# Nanobody variants against a DUF3253 domain-containing protein

The target was a DUF3253 domain-containing protein from Maricaulaceae, possibly a single domain of it: MSEDVIETAILSLVEQRGPDKSICPSEAAREVFPEDFQSRMRHVRNAAIHLARQGKIVILRKGKPVDPENFKGVYRLAKAPEASAPEGDG

The starting binder was a nanobody (VHH): EVQLLESGGGLVQPGGSLRLSCAASGFPVNKYPMSWVRQAPGKGPEWVSGILAQSGTTYYADSVKGRFTISRDNSKNTLYLQMNSLRAEDTAVYYCARIRFDGNIPIIAYRGQGTLVTVSS

Residues were numbered sequentially along each chain, without an antibody numbering scheme. All structures and changes in binding were computed predictions, not experimental observations.

The site combined nonpolar helical residues of the target (Val5, Ala9, Leu13, Val32) with acidic ones (Asp4, Glu31, Glu35). The binder's CDR1 lay against the loop bearing target Pro34 and Glu35. CDR2 gathered around target Glu31, making backbone and side-chain hydrogen bonds. From CDR3, Phe101 met a hydrophobic patch and Asn104 reached toward the target's N-terminus.

Each step was built on, and compared with, the best design so far, called the parent sequence.

## Step 1: T57V/N104F

Binder Thr57, in CDR2, rested against target Ser12 and hydrogen-bonded to it. Binder Asn104 touched target Asp4 and hydrogen-bonded to the backbone of Val5.

Predicted affinity fell sharply, and the pair was dropped. The variant could not be placed reliably on the target. Both edits removed hydrogen-bonding groups, a plausible cost, but their effects could not be separated.

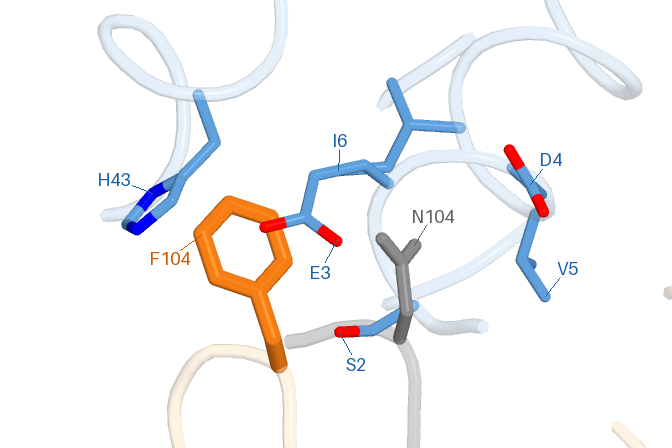
N104F near target Asp4, Val5 and Ile6, with the old side chain in gray, the new one in orange and target residues in blue. Throughout, dashed lines are the polar contacts of just the one model drawn; the text follows the consensus of the predictions, so the two can differ.

## Step 2: T57I

Binder Thr57, the hydrogen-bond partner of target Ser12, became isoleucine.

The variant ranked about level with the parent sequence and was not kept. Ile57 lay against target Ala9 and Ser12, and binder Asp102 gained a salt bridge to target Arg40. The new contacts may have roughly repaid the lost hydrogen bond.

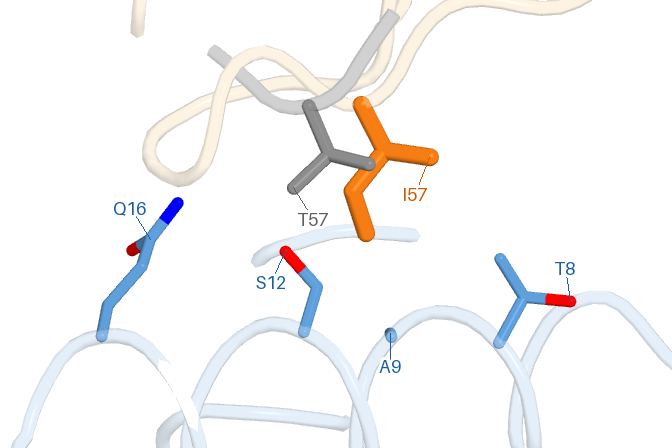
T57I beside target Thr8, Ala9, Ser12 and Gln16.

## Step 3: K31R/A53G

Binder Lys31, in CDR1, only grazed target Pro34. Ala53, in CDR2, sat against target Glu31, their backbones joined by a hydrogen bond.

Predicted affinity hardly moved, and neither edit was retained. Arg31 was as peripheral as the lysine. Gly53 kept only faint contact with target Glu31, and binder Leu52 no longer pressed against that residue. The contacts did not explain why these losses cost so little.

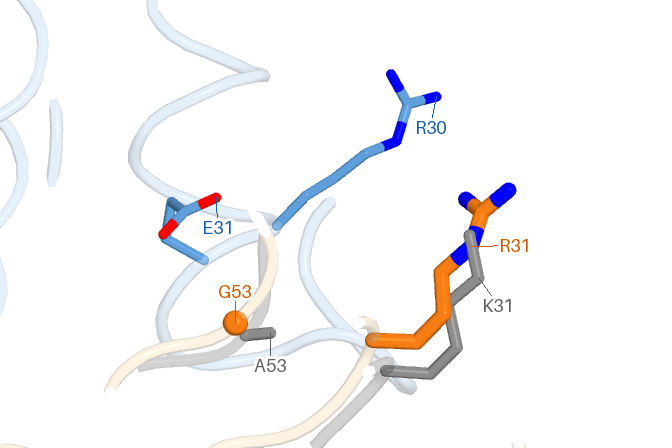
K31R/A53G, shown with target Arg30 and Glu31.

## Step 4: Q54R/T57I

In CDR2, Gln54 made a backbone hydrogen bond to target Glu31, while Thr57 bonded to target Ser12.

This variant ranked higher and became the parent sequence. Ile57 nestled among target Ala9, Ser12, Leu13 and Glu31, whereas Arg54 merely brushed Glu31. Since T57I alone had been neutral, the gain seemed to need Q54R, by itself or in combination. Arginine may have suited the acidic surroundings, or let the loop seat the isoleucine more fully.

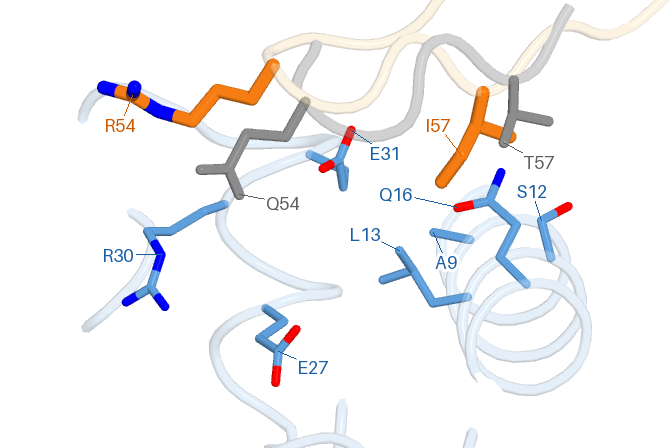
Q54R/T57I among target Ala9, Ser12, Leu13, Arg30 and Glu31.

## Step 5: R54K/Y59V

Binder Arg54 lightly touched target Glu31, and Tyr59, further along CDR2, leaned on target Met1.

Predicted affinity fell, so the parent sequence stood. Lys54 made a backbone hydrogen bond to target Glu31, and Val59 contacted target Thr8 instead of Met1. With the charge at 54 preserved, loss of the aromatic ring was a reasonable suspect, though neither edit was tested alone.

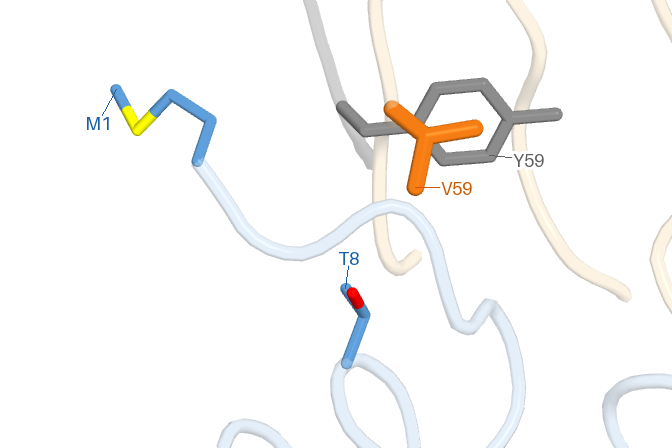
Y59V with target Met1 and Thr8.

## Step 6: Y59Q/F101M

Two aromatic binder residues were replaced: Tyr59, which touched target Met1, and Phe101, which lay against target Val5, Val32 and Phe33.

The design ranked far lower and was discarded. No dependable binding geometry emerged. Flexible side chains may have been poor substitutes for flat rings on these nonpolar surfaces, but either edit could have dominated.

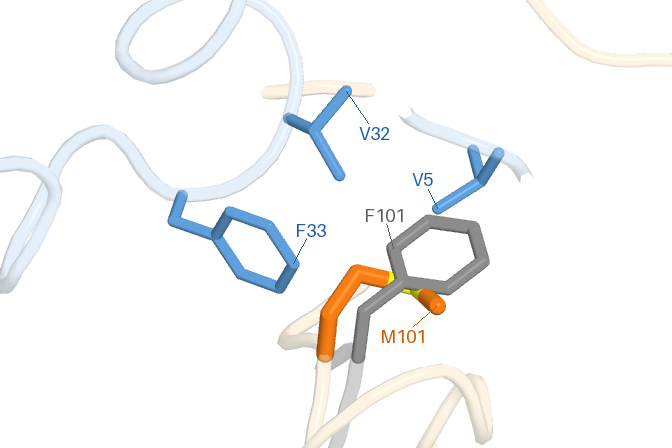
F101M beside target Val5, Val32 and Phe33.

## Step 7: I57Y

Tyrosine replaced binder Ile57, which contacted target Ala9, Ser12, Leu13 and Glu31.

Predicted affinity fell, and isoleucine stayed. Tyr57 lay against only target Thr8 and Ser12. Binder Ser55 gained contact with target Leu13 and a backbone hydrogen bond to Gln16, but binder Ala53 lost its backbone bond to target Glu31. The ring was probably too large for the isoleucine's niche and shifted CDR2.

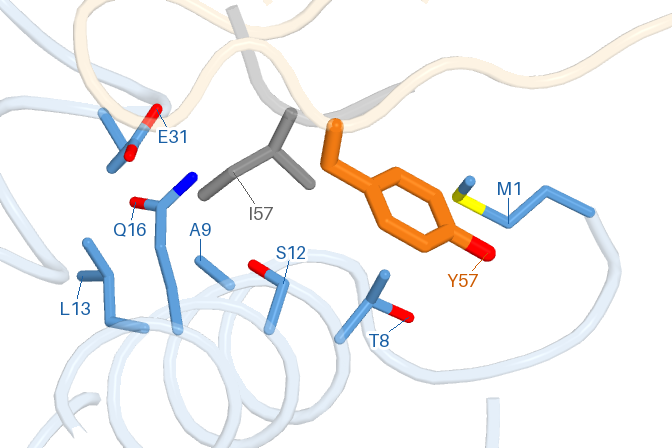
I57Y among target Thr8, Ala9, Ser12, Leu13 and Glu31.

## Step 8: P33N

Binder Pro33, in CDR1, rested on target Val32 and Pro34.

The asparagine variant ranked lower and was set aside. Asn33 hydrogen-bonded to the backbone of target Val32. Binder Arg54 and Tyr59 picked up target Arg30 and Val5, respectively, and binder Lys65 formed a salt bridge with target Glu3. However, binder Ala53 lost both its packing and its backbone bond with target Glu31. Proline's rigid ring may have maintained a fit worth more than these additions.

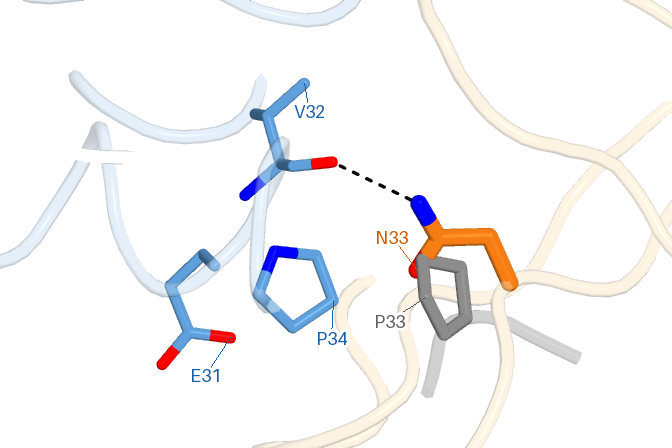
P33N next to target Glu31, Val32 and Pro34.

## Step 9: P106I

Binder Pro106, in CDR3, made only glancing contact with target Met1.

Predicted affinity was essentially unchanged, and proline remained. Ile106 touched that methionine just as lightly, suggesting that the proline ring was dispensable and that isoleucine found nothing more to grip.

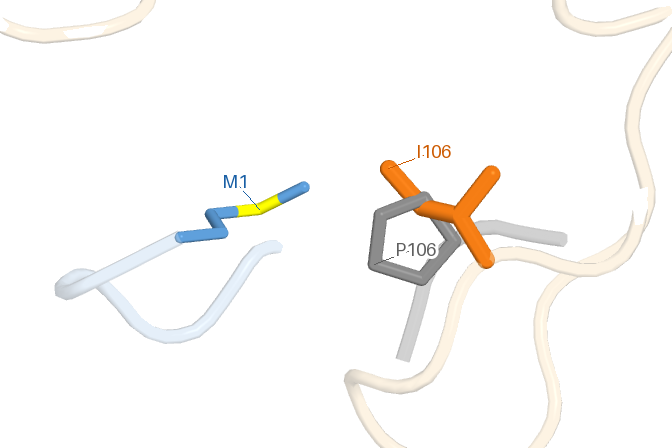
P106I near target Met1.

## Step 10: I57Y/F101I

Binder Ile57 sat among target Ala9, Ser12, Leu13 and Glu31, and binder Phe101 covered target Val5, Val32 and Phe33.

A steep fall in predicted affinity ruled out the pair, and its placement on the target was uncertain. I57Y alone had cost less, so F101I probably added to the loss. A branched aliphatic side chain may not have spanned the patch as phenylalanine did.

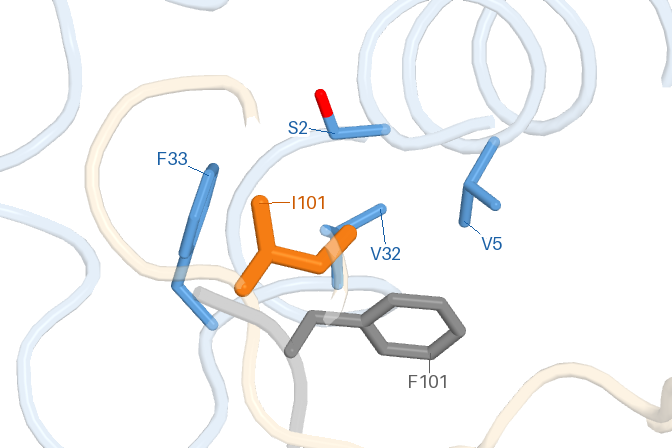
F101I with target Ser2, Val5, Val32 and Phe33.

## Step 11: Y32R/G56L

Tyr32, in CDR1, lay against target Glu35, while Gly56, in CDR2, scarcely reached target Glu31.

The ranking held steady, and the parent sequence was retained. Arg32 kept the contact with target Glu35 and added a salt bridge, and Leu56 skimmed target Gln16. The bridge may have earned little because pairing charges requires shedding bound water, or the two edits may have offset each other.

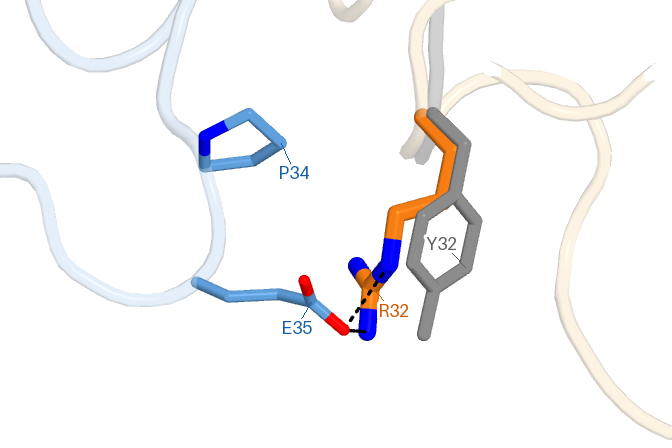
Y32R beside target Pro34 and Glu35.

## Step 12: Y59W

Binder Tyr59, resting on target Met1, was exchanged for tryptophan.

Predicted affinity fell a long way, and the edit was rejected. Trp59 still contacted target Met1, and binder Arg54 gained a backbone hydrogen bond to target Glu31. These contacts did not account for the loss, although the larger ring may have been hard to accommodate.

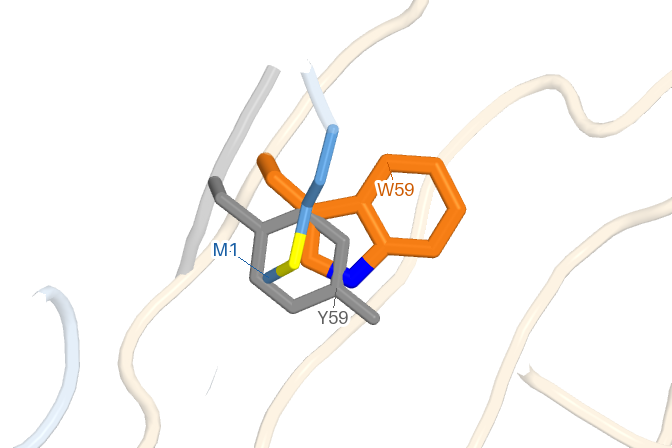
Y59W with target Met1.

## Step 13: P106W

Tryptophan replaced binder Pro106, at the fringe of target Met1.

The variant ranked far below the parent sequence and went no further. It had no trustworthy bound arrangement. Because isoleucine had been tolerated here, the indole's bulk was a likelier cause than the removal of proline.

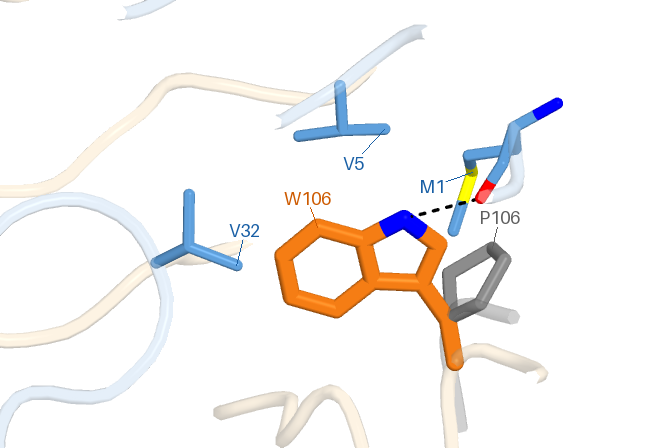
P106W near target Met1, Val5 and Val32.

## Step 14: A53R/G103V

Binder Ala53 held target Glu31 through packing and a backbone hydrogen bond. Gly103, in CDR3, lay just within reach of target Val5, Phe33, Arg40 and His43.

Predicted affinity fell markedly, and both edits were dropped. Arg53 contacted target Arg30, Glu31 and Pro34, trading the original hydrogen bond for one to the Arg30 backbone. Val103 met target His43. Binder Arg54 gained a backbone bond to target Glu31, while binder Leu52 lost its packing there. Crowding around that glutamate may have been responsible, though valine could also have strained CDR3.

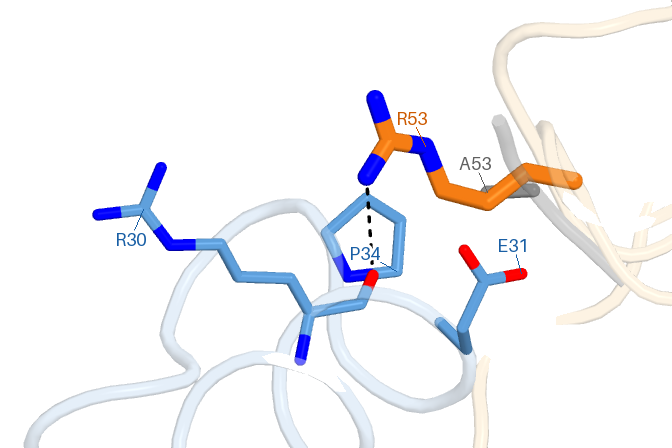
A53R beside target Arg30, Glu31 and Pro34.

## Step 15: A53N

Binder Ala53, bonded backbone to backbone with target Glu31, became asparagine.

This single edit ranked far lower, leaving alanine in place. The complex could not be modelled with confidence. Given the earlier tolerance of glycine, the close approach of the two backbones probably left room for only a small residue.

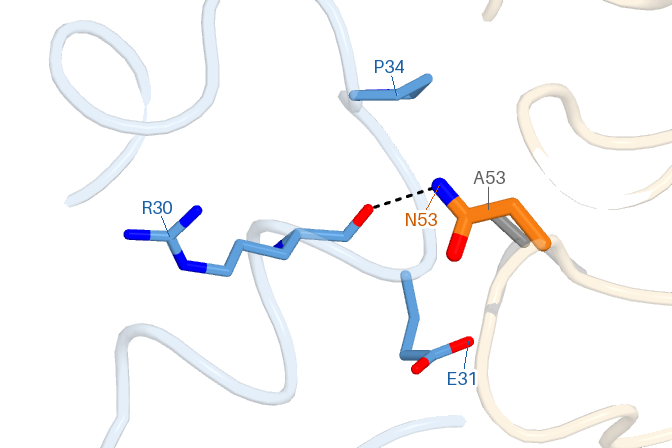
A53N with target Arg30, Glu31 and Pro34.

## Step 16: N104S/P106I

Binder Asn104 lay against target Asp4 and hydrogen-bonded to it and to the Val5 backbone. Binder Pro106 grazed target Met1.

Predicted affinity fell, and the pair was not carried forward. Ser104 only brushed target Met1, Ser2 and Glu3, and Ile106 remained marginal. P106I alone had been neutral, which pointed to N104S. Serine was probably too short to keep hold of target Asp4.

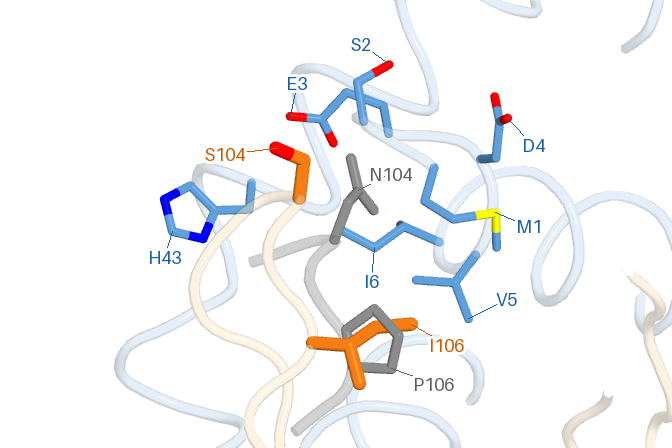
N104S/P106I with target Met1 through Ile6 and His43.

## Step 17: L52P/A53V

Binder Leu52 contacted target Ala9 and Glu31, and its CDR2 neighbor Ala53 touched the same glutamate and bonded to its backbone.

The design ranked much lower and was abandoned, with no reliable placement from which to read contacts. Proline could have distorted the backbone, and branched valine could have crowded position 53, but their shares were unknown.

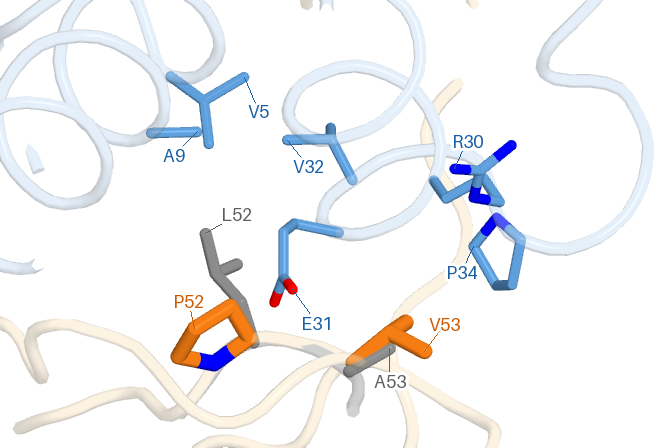
L52P/A53V laid onto the parent sequence's pose, with target Ala9, Arg30, Glu31 and Pro34.

## Step 18: S55R

Binder Ser55, in CDR2, made both backbone and side-chain hydrogen bonds to target Glu31.

Predicted affinity rose, making this variant the parent sequence. Arg55 kept the backbone bond, lay along target Leu13 and Glu31, and hydrogen-bonded to target Gln16. Binder Ala53 gained contact with target Pro34, and binder Asn104 now touched target Ile6 and bonded to its backbone. Arginine's long stem and polar tip apparently outweighed both the lost serine bond and the nearby positive charge of target Arg17.

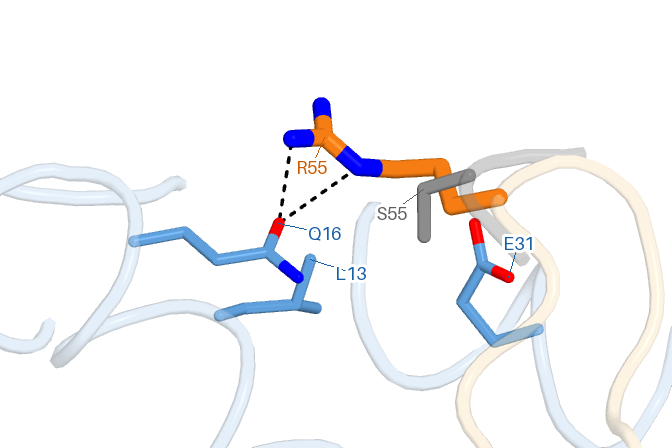
S55R among target Leu13, Gln16 and Glu31.

## Step 19: R54I/N104K

Binder Arg54 lay against target Arg30, bringing like charges together. Binder Asn104 touched target Asp4 and Ile6, with hydrogen bonds to Asp4 and the backbones of Val5 and Ile6.

The variant ranked about the same and was not adopted. Ile54 only skimmed target Arg30 and Glu31, while Lys104 stayed against target Asp4 without the hydrogen bonds. Relief of repulsion at 54 may have balanced losses at 104, or lysine may have suited its acidic neighbor.

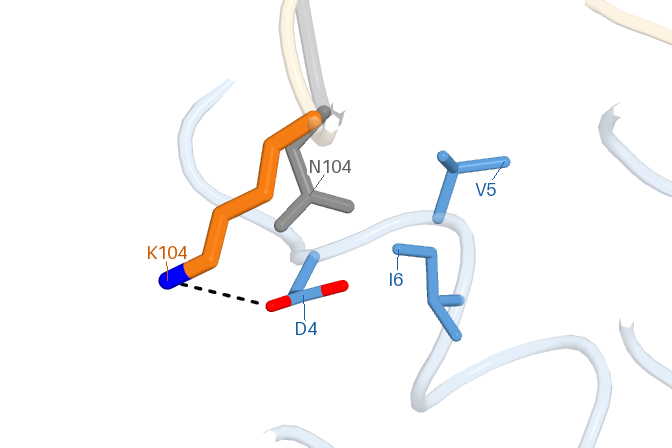
N104K beside target Asp4, Val5 and Ile6.

## The final design

The best design carried Q54R/S55R/T57I, all in CDR2: EVQLLESGGGLVQPGGSLRLSCAASGFPVNKYPMSWVRQAPGKGPEWVSGILARRGITYYADSVKGRFTISRDNSKNTLYLQMNSLRAEDTAVYYCARIRFDGNIPIIAYRGQGTLVTVSS

It ranked far higher than the start, and its interface was predicted with moderate confidence.

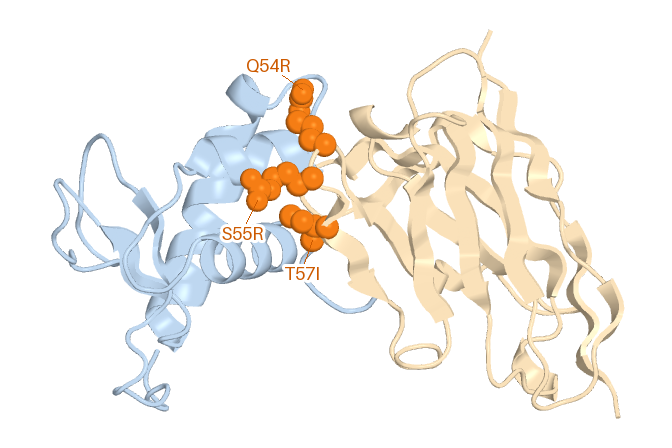
The whole final complex, with the target in pale blue, the binder in pale orange and the side chains changed by Q54R/S55R/T57I as orange spheres.

## What this target wanted from a binder

The predictions favored a CDR2 fitted closely around target Glu31, with Leu52 alongside it and a small residue at 53, where alanine allowed the backbones to hydrogen-bond. Binder position 55 benefited from arginine, long enough to cover target Leu13 and bond to Gln16. At 57, branched, nonpolar isoleucine suited the helix face at target Ala9, Ser12 and Leu13, although a gain appeared only together with Arg54, which later proved replaceable in a paired edit.

Around that core, the favored binders kept Pro33 against target Pro34, Tyr59 against target Met1, and aromatic Phe101 on the patch of target Val5, Val32 and Phe33. Binder Asp102 paired with target Arg40, and position 104 appeared to need a polar side chain long enough to reach target Asp4.

The predictions argued against residues larger than alanine at binder position 53, asparagine at 33, tyrosine at 57, and tryptophan at 59 or 106. On the weaker evidence of paired edits, they also disfavored removing the rings at 59 and 101, or placing serine or phenylalanine at 104. Variants that added peripheral salt bridges ranked no higher, whereas both rises in predicted affinity came with fuller CDR2 packing against target Leu13 and Glu31.